# Reading mutations in a minibinder for a MarR family regulator

The target is a DNA-binding transcriptional regulator of the MarR family from Actinomycetes, possibly just one domain of it. Its binding site runs along a helix bearing histidines, positively charged side chains and small alanines, then through a loop into the next helix.

Target sequence: MDSELADLVHRVGRRLKHGYAAGFAPLGLSPGQARALGAIARAGEPLRMVQLADALRIAPRSVTSVIDSLEEAGFVRRDVDPANRRSTLVSLTREGQDAVTEVAEIRRDVATHTFGVLTEEQQGRLADLLRAVDAD

Starting sequence of the 82-residue minibinder: GFEGLTFPESVDKFDDMMLDAWAMELGKAQQAGDAETIRKLEELLEQMTDPVGERMFLEYLEFMAQGRSIEDYLAYAVARVP

The two are predicted to dock like this:
């Protein structure tokens, strides 16, 4: 029961992530790039690279690579931090904001497809149970 | 690595690494016009569900023990797509 339930949760999560990766591909975004865009959007303000690395729970060198690729694609921009000229602030461009919206729509569509084998009532019950576990 | 992770957590981390590598290789193949590699990458993504994903993780551990990268493992997996 306990080990099987944990295994099932992980397996469903991986199915969602595969759907996300497939859905992001036409946008030229990897899952890691999409996560970075989302983190910048959630901050609501320009972020330092260290803050972004912390939010994504990855090494600072790894963040630099992701931001380089997002900047090259036109989704983010770097600016010198006026409070510290040795550091940079990262923010979304207009194209980056549009991409975040598309990413959110793709995530919603994938979730709708993945859980579509359940009735609306079953989905509601599942959500309630998961909220109870998450709230602890 | 995978130190301190349960087996399901390790498979999740491996899957994240593979999906990022997959997206990078797909972009390269598209830029090169390599339709064969594009087809194999798309087929591979469909095949990476459990239990196949778990077996791929165990194979990757052997690659990692030899100092080989996730990109090396992805190339091996792609080469095996018929």
């Amino acid at each position: 029961m306990d080990s099987e339930l944990a295994d099932l949760v992980h397996r469903v999560g991986r199915r969602l992530k595969h759907g996300y990766a497939a859905g992001f591909a036409p946008l030229g975004l990897s899952p890691g790039q999409a996560r970075a865009l989302g983190a910048i959007a959630r901050a609501g303000e320009p972020l330092r690279m260290v803050q972004l690395a912390d939010a994504l729970r990855i090494a600072p060198r790894s963040v630099t690579s992701v931001i380089d690729s997002l900047e090259e694609a036109g989704f983010v921009r770097r600016d010198v931090d006026p409070a510290n000229r040795r550091s940079t602030l990262v923010s979304l461009t207009r194209e980056g904001q549009d991409a975040v919206t598309e990413v959110a729509e793709i995530r919603r569509d994938v979730a709708t497809h993945t859980f579509g084998v359940l009735t609306e009532e079953q989905q509601g019950r599942l959500a309630d149970l998961l909220r109870a576990v998450d709230a602890d | 690595g995978f130190e301190g992770l349960t087996f399901p957590e390790s498979v999740d981390k491996f899957d994240d690494m593979m999906l990022d590598a997959w997206a990078m290789e797909l972009g390269k193949a598209q830029q090169a016009g390599d339709a064969e590699t594009i087809r194999k990458l798309e087929e591979l993504l469909e095949q990476m569900t459990d239990p196949v994903g778990e077996r791929m993780f165990l194979e990757y551990l052997e690659f990692m023990a030899q100092g080989r990268s996730i990109e090396d493992y992805l190339a091996y997996a792609v080469a095996r797509v018929p």

Every structure and outcome here reflects how a prediction model sees the interface, with nothing measured in a lab.

At the start, the binder's first helix lies along the site. Its Asp12, Asp15 and Asp16 face target His10, Arg14, Lys17 and His18, its Leu19 and Trp22 lie over target Ala21, and its Asp20 reaches target Gly32 and Arg35. Binder Leu45 and Asp50 join in from the second and third helices. Each candidate is made from the running best and compared with it.

## Asp20His + Asp50Trp

What happens when two binder aspartates give way to rings? Predicted binding is greatly reduced. His20 hydrogen-bonds to target Ser30, but loses the aspartate's bond to the Gly32 backbone and its salt bridge to Arg35. Trp50 rests against target His10 and Arg11, where Asp50 formed salt bridges with Arg11 and Arg14. Removing negative charge beside arginines is a plausible cause, though neither mutation can be blamed alone.

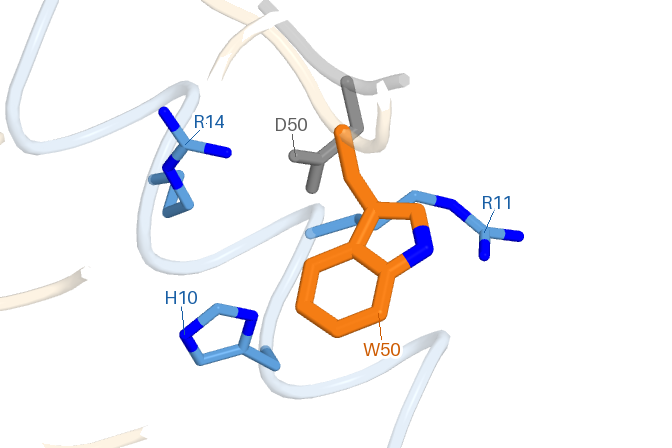
Asp50Trp beside target His10, Arg11 and Arg14, with the old side chain in gray, the new one in orange and target residues in blue. Only one of the repeated predictions is pictured each time, with dashes for its possible hydrogen bonds; the text goes by what most predictions agree on, which may be fewer bonds.

## Pro8Val + Leu45Phe

How does the binder fare with valine in its first helix and phenylalanine in its second? This pair reduces predicted binding. Both positions keep their target partners, His10 for Val8, and His18 and Ala22 for Phe45. Elsewhere, binder Asp12 loses its salt bridge to target Arg14, and binder Met48 leaves target His18. The larger ring may shift the fit, but so may replacing the proline.

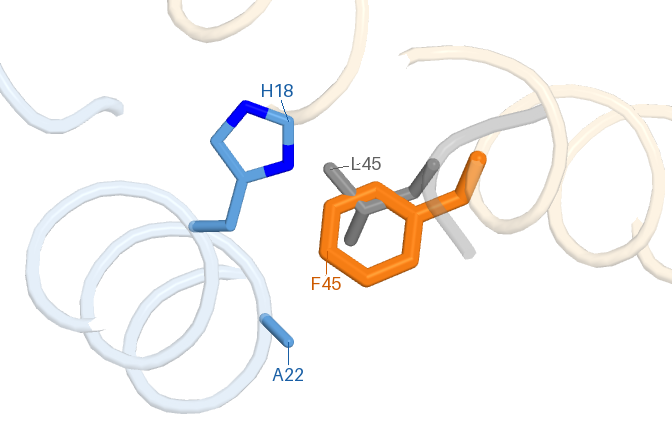
Leu45Phe with target His18 and Ala22.

## Glu9Asp

Does shortening an acidic side chain by one carbon matter? Predicted binding is improved, and this candidate becomes the running best. Glu9 only grazes target His10, and Asp9 has no lasting partner. Binder Asp15 takes over the salt bridge to target Arg14 from Asp12, while binder Asp20 and Trp22 gain contact with target Ser30 and Ala22, respectively. Binder Pro8 and Val11 lose their contacts. The benefit appears to be indirect.

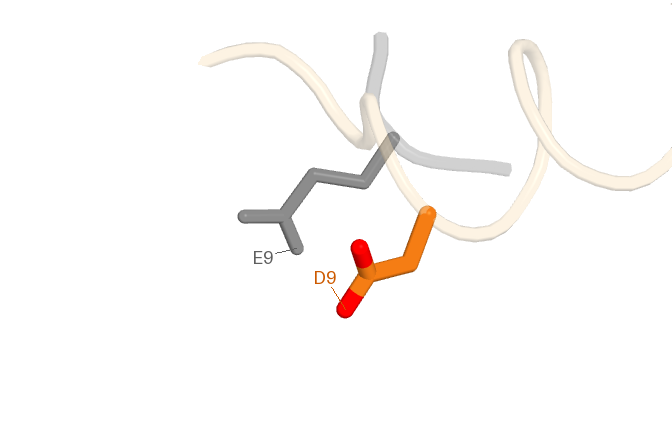
Glu9Asp, with the old binder overlaid on the new pose and no target residue near enough to draw.

## Asp15Pro + Asp16Leu

Can two neighboring aspartates become nonpolar? Predicted binding is sharply reduced, and the binder can no longer be placed reliably. In the running best, Asp15 pairs with target Arg14 and Asp16 with target Lys17. Neither replacement can form a salt bridge, and proline also interrupts a helix's backbone hydrogen bonds. Either effect could contribute.

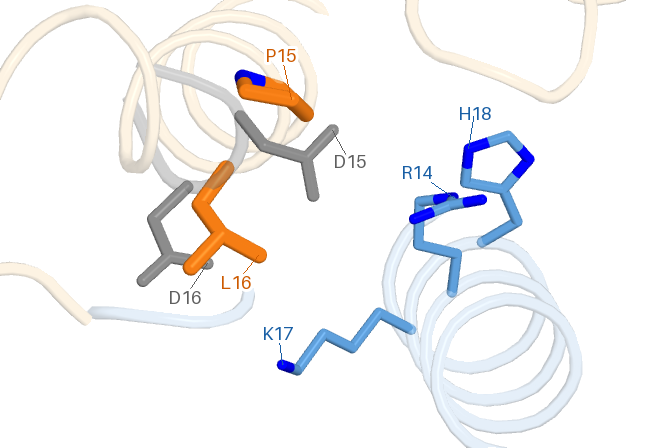
Asp15Pro + Asp16Leu with target Arg14, Lys17 and His18.

## Leu19Ala

What does trimming leucine to alanine do midway along the first helix? It reduces predicted binding. Leu19 nestles among target Lys17, His18 and Ala21, whereas Ala19 reaches only Lys17. The leucine probably fills a nonpolar space that a methyl group leaves open. Even a charged residue such as lysine offers a hydrocarbon stem to lean against.

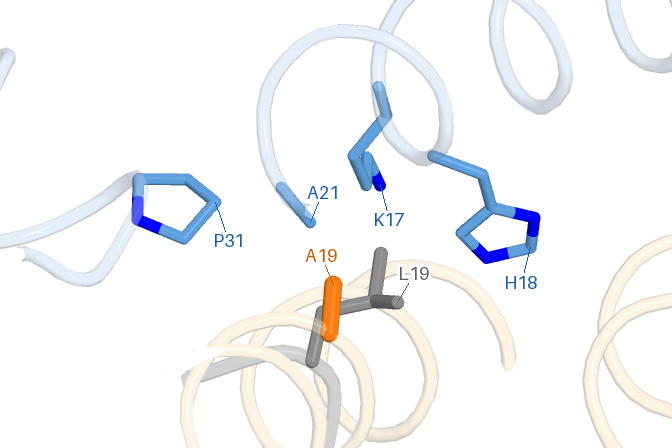
Leu19Ala with target Lys17, His18, Ala21 and Pro31.

## Asp15Glu + Asp20Glu

What if two aspartates grow longer but keep their charge? Predicted binding is essentially unchanged, so the pair is not carried forward. Glu15 preserves the salt bridge to target Arg14. Glu20 still hydrogen-bonds to the target's Gly32 backbone, and also bonds to Ser30 and touches Pro31. Both places seem to have room for a longer acid.

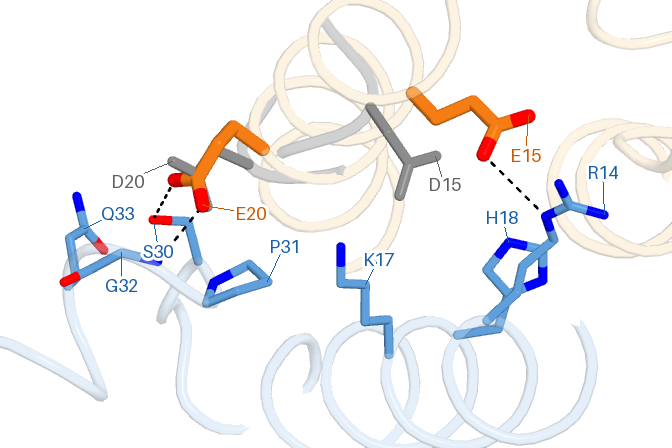
Asp15Glu + Asp20Glu with target residues including Arg14, Ser30, Pro31 and Gly32.

## Asp15Glu + Gly53Leu

And if Glu15 comes with a leucine in the third helix? The result is improved predicted binding, and both mutations join Asp9 in the running best. Glu15 keeps its salt bridge, lies along target Arg14 and adds a hydrogen bond to target His18. Leu53 also presses against Arg14, where glycine had no regular contact. Farther away, binder Phe2 meets target Gly32, Ile58 and Val66.

Enclosing the arginine with both charge and nonpolar surface may explain the gain, but neither mutation is tested alone.

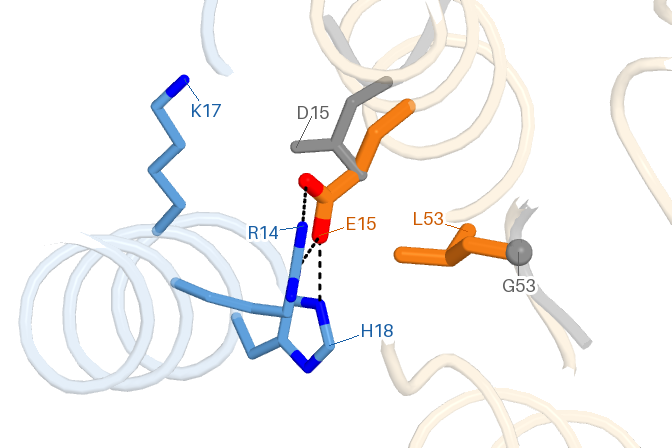
Asp15Glu + Gly53Leu with target Arg14, Lys17 and His18.

## Leu19Val + Asp20Tyr

How does a smaller residue at position 19 combine with a larger one at 20? Predicted binding is reduced by a wide margin, with no dependable pose from which to read contacts. Valine may fall short of leucine's reach across target Lys17, His18 and Ala21, and it is less suited to helices. Tyrosine puts a bulky ring where aspartate met target Ser30 and the Gly32 backbone. Their effects cannot be separated here.

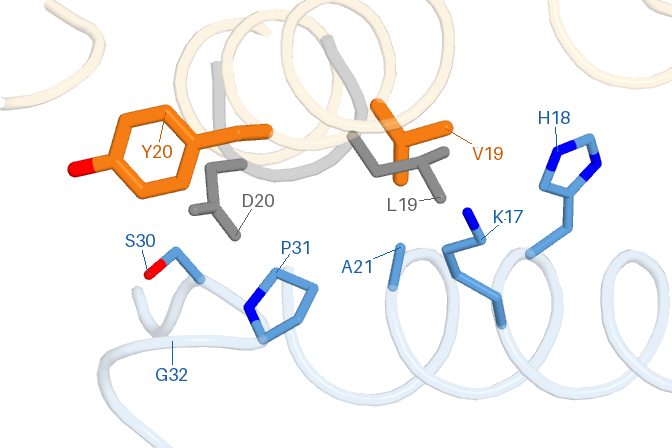
Leu19Val + Asp20Tyr with target Lys17, His18, Ala21 and Ser30 through Gly32.

## Leu26Met

Does a more flexible nonpolar side chain make a difference late in the first helix? Predicted binding stays about the same, and the running best keeps leucine. Met26 covers target Ala25 as Leu26 does, which suggests that either suits this small patch. A new contact between binder Gln30 and target Pro26 brings no evident advantage.

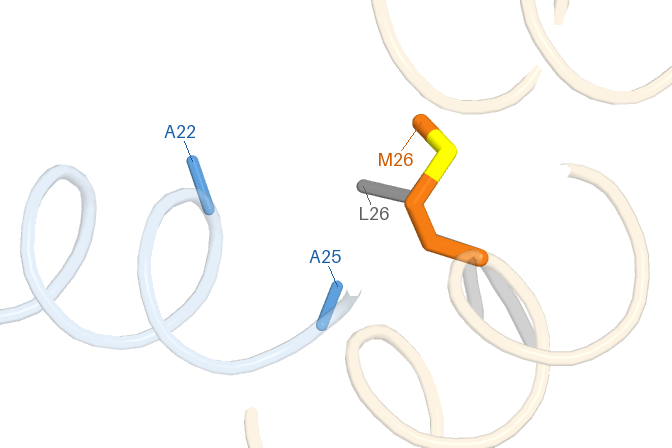
Leu26Met with target Ala22 and Ala25.

## Gln31Lys

What comes of a positive charge farther along that helix? It leaves predicted binding effectively unchanged and is not kept. Neither glutamine nor lysine consistently reaches the target, which probably explains the tolerance. Binder Phe2 loses touch with target Gly32 at no apparent cost.

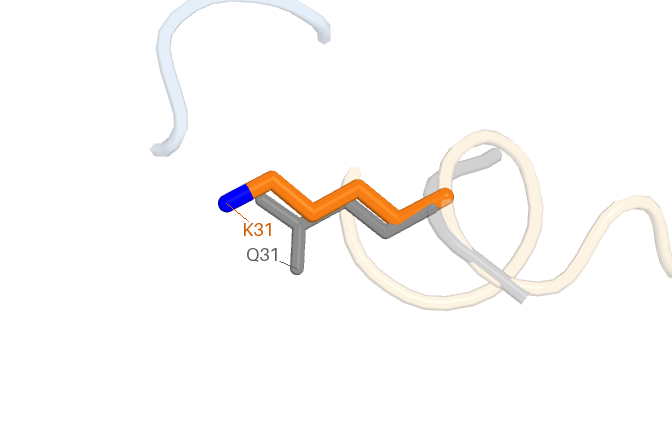
Gln31Lys, with no target residue close enough to show.

## Ala23Glu + Leu45Glu

How does the site respond to two more acids on the binder? Predicted binding is severely reduced, and no trustworthy arrangement of the complex emerges. In the running best, Ala23 sits against target Ala21 and Leu45 against target His18. Burying a carboxylate without a well-placed partner is costly, and that may happen at either position. A site rich in positive charge need not welcome acids everywhere.

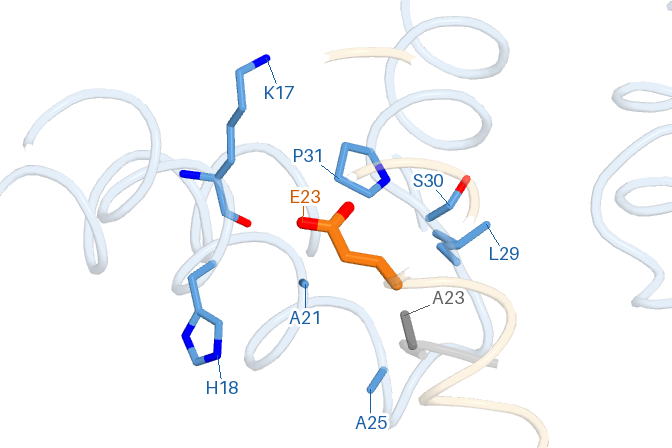
Ala23Glu with target residues including Ala21, Ala25, Leu29 and Ser30.

## Asp9Glu + Leu26Met

What happens when position 9 returns to glutamate alongside Met26? Together they improve predicted binding, and both enter the running best. Position 9 has no stable target partner before or after, and position 26 stays on target Ala25. Binder Phe2 loses its contacts with target Gly32, Ile58 and Val66.

The contacts do not explain this result. Leu26Met alone is neutral, which points to Glu9 or the combination, yet the opposite mutation at position 9 helps in the starting design. Its effect seems to depend on the surrounding sequence.

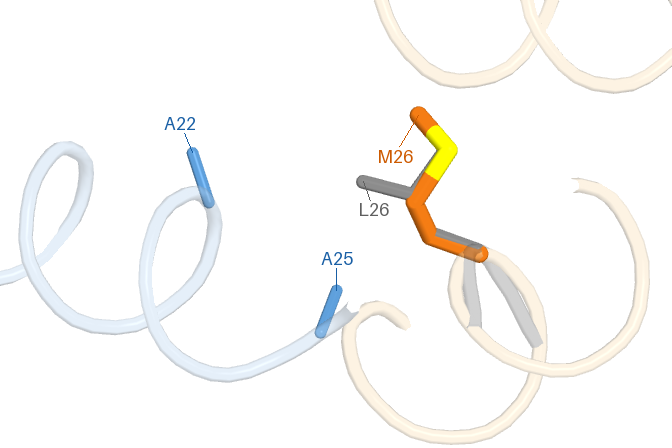
Leu26Met beside target Ala22 and Ala25.

## Glu15Asp + Asp20Thr

What follows from a shorter acid at position 15 and threonine at 20? Predicted binding is much reduced. Asp15 remains well connected, with salt bridges to target Arg14 and Lys17 and a hydrogen bond to His18. Thr20, however, lets go of target Ser30 and Gly32, and binder Leu19 and Trp22 both leave target Ala21. The contacts cast suspicion on position 20, although the pair cannot establish that.

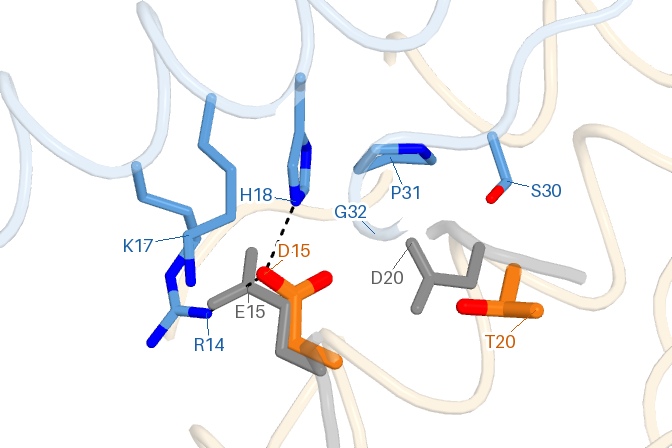
Glu15Asp + Asp20Thr with target Arg14, Lys17, His18 and Ser30 through Gly32.

## Asp20Ala

Can alanine stand in for Asp20 when nothing else changes? This one mutation greatly reduces predicted binding. Ala20 only brushes target Ser30, and the hydrogen bond to the Gly32 backbone is gone. Gly32 lies at the start of a target helix, where exposed backbone NH groups commonly welcome a carboxylate. That reading fits the tolerance for glutamate, as well as the large losses in candidates carrying histidine, tyrosine or threonine here.

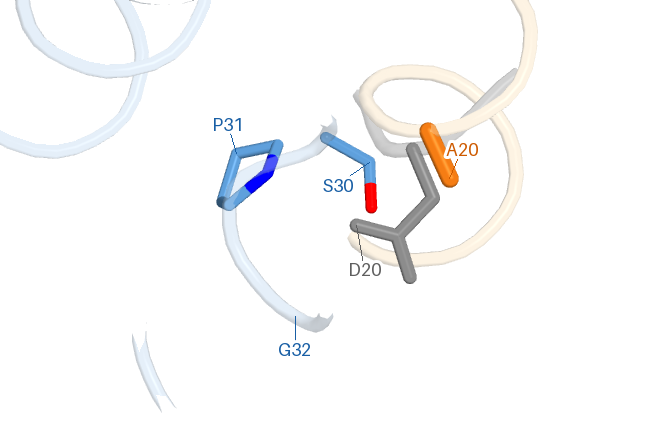
Asp20Ala with target Ser30, Pro31 and Gly32.

## Met26Ile

How does isoleucine compare with methionine at position 26? Predicted binding is reduced, so methionine stays. Ile26 makes only glancing contact with target Ala25, and binder Met24 parts from target Leu29. Unlike leucine and methionine, isoleucine branches right beside the backbone, which may put its bulk in a less useful place.

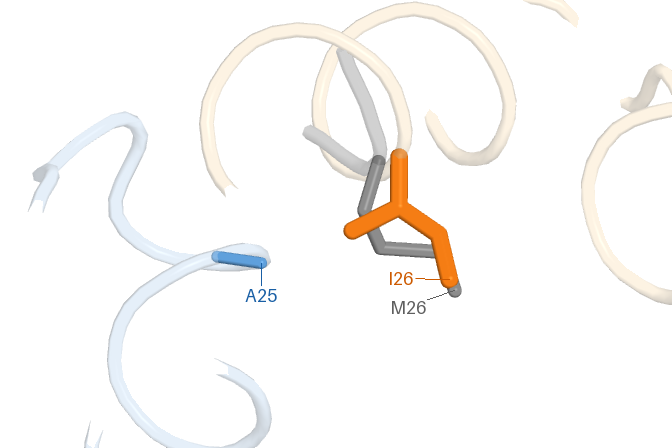
Met26Ile with target Ala25.

## Asp12Gln + Gly27Phe

What about a neutral amide early in the first helix and an aromatic ring late in it? Predicted binding is roughly unchanged, and neither mutation is kept. Gln12 skims target His10, losing the hydrogen bond that Asp12 made. Phe27 spreads over target Ala25, Pro26, Leu27 and Gly28, where glycine hardly reached Ala25. A loss and a gain may cancel, or both may matter little.

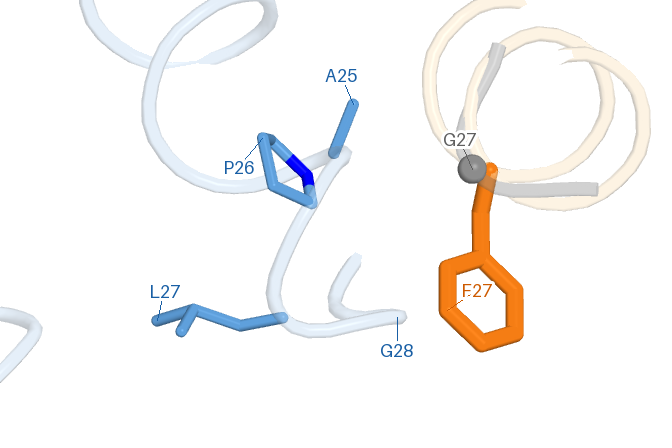
Gly27Phe with target Ala25, Pro26, Leu27 and Gly28.

## Asp15Glu + Leu26Met + Gly53Leu

The best design overall is the candidate made by Asp9Glu + Leu26Met. With position 9 restored, it differs from the start by Asp15Glu + Leu26Met + Gly53Leu. Its predicted binding is greatly improved over the start, and its interface is modelled with confidence.

Its sequence: GFEGLTFPESVDKFEDMMLDAWAMEMGKAQQAGDAETIRKLEELLEQMTDPVLERMFLEYLEFMAQGRSIEDYLAYAVARVP

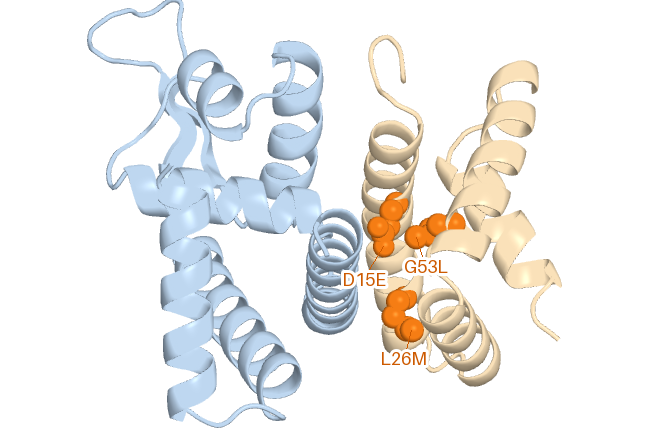
The whole final complex, with the target in pale blue, the binder in pale orange and the side chains that differ from the start as orange spheres.

## What this target wants from a binder

The predictions most clearly favor an acid at binder position 20, next to target Ser30 and the Gly32 backbone. They also favor acids facing the target's basic helix, with Glu15 and Asp50 at target Arg14 and Asp16 at target Lys17, and Leu53 alongside that arginine. The evidence for this second group comes from paired mutations.

Between these polar regions, the preference is for well-fitted nonpolar side chains: leucine at 19 against target Lys17, His18 and Ala21, and methionine or leucine at 26 over target Ala25. Binder Leu45 on target His18, Trp22 on target Ala21 and Ala22, and Met24 on the target loop complete the surface, though the last two are never varied.

The predictions argue against removing the carboxylate at 20, shrinking Leu19 or placing isoleucine at 26. From paired mutations, they also caution against proline and leucine at 15 and 16, tryptophan at 50, phenylalanine at 45, and acids at the nonpolar positions 23 and 45.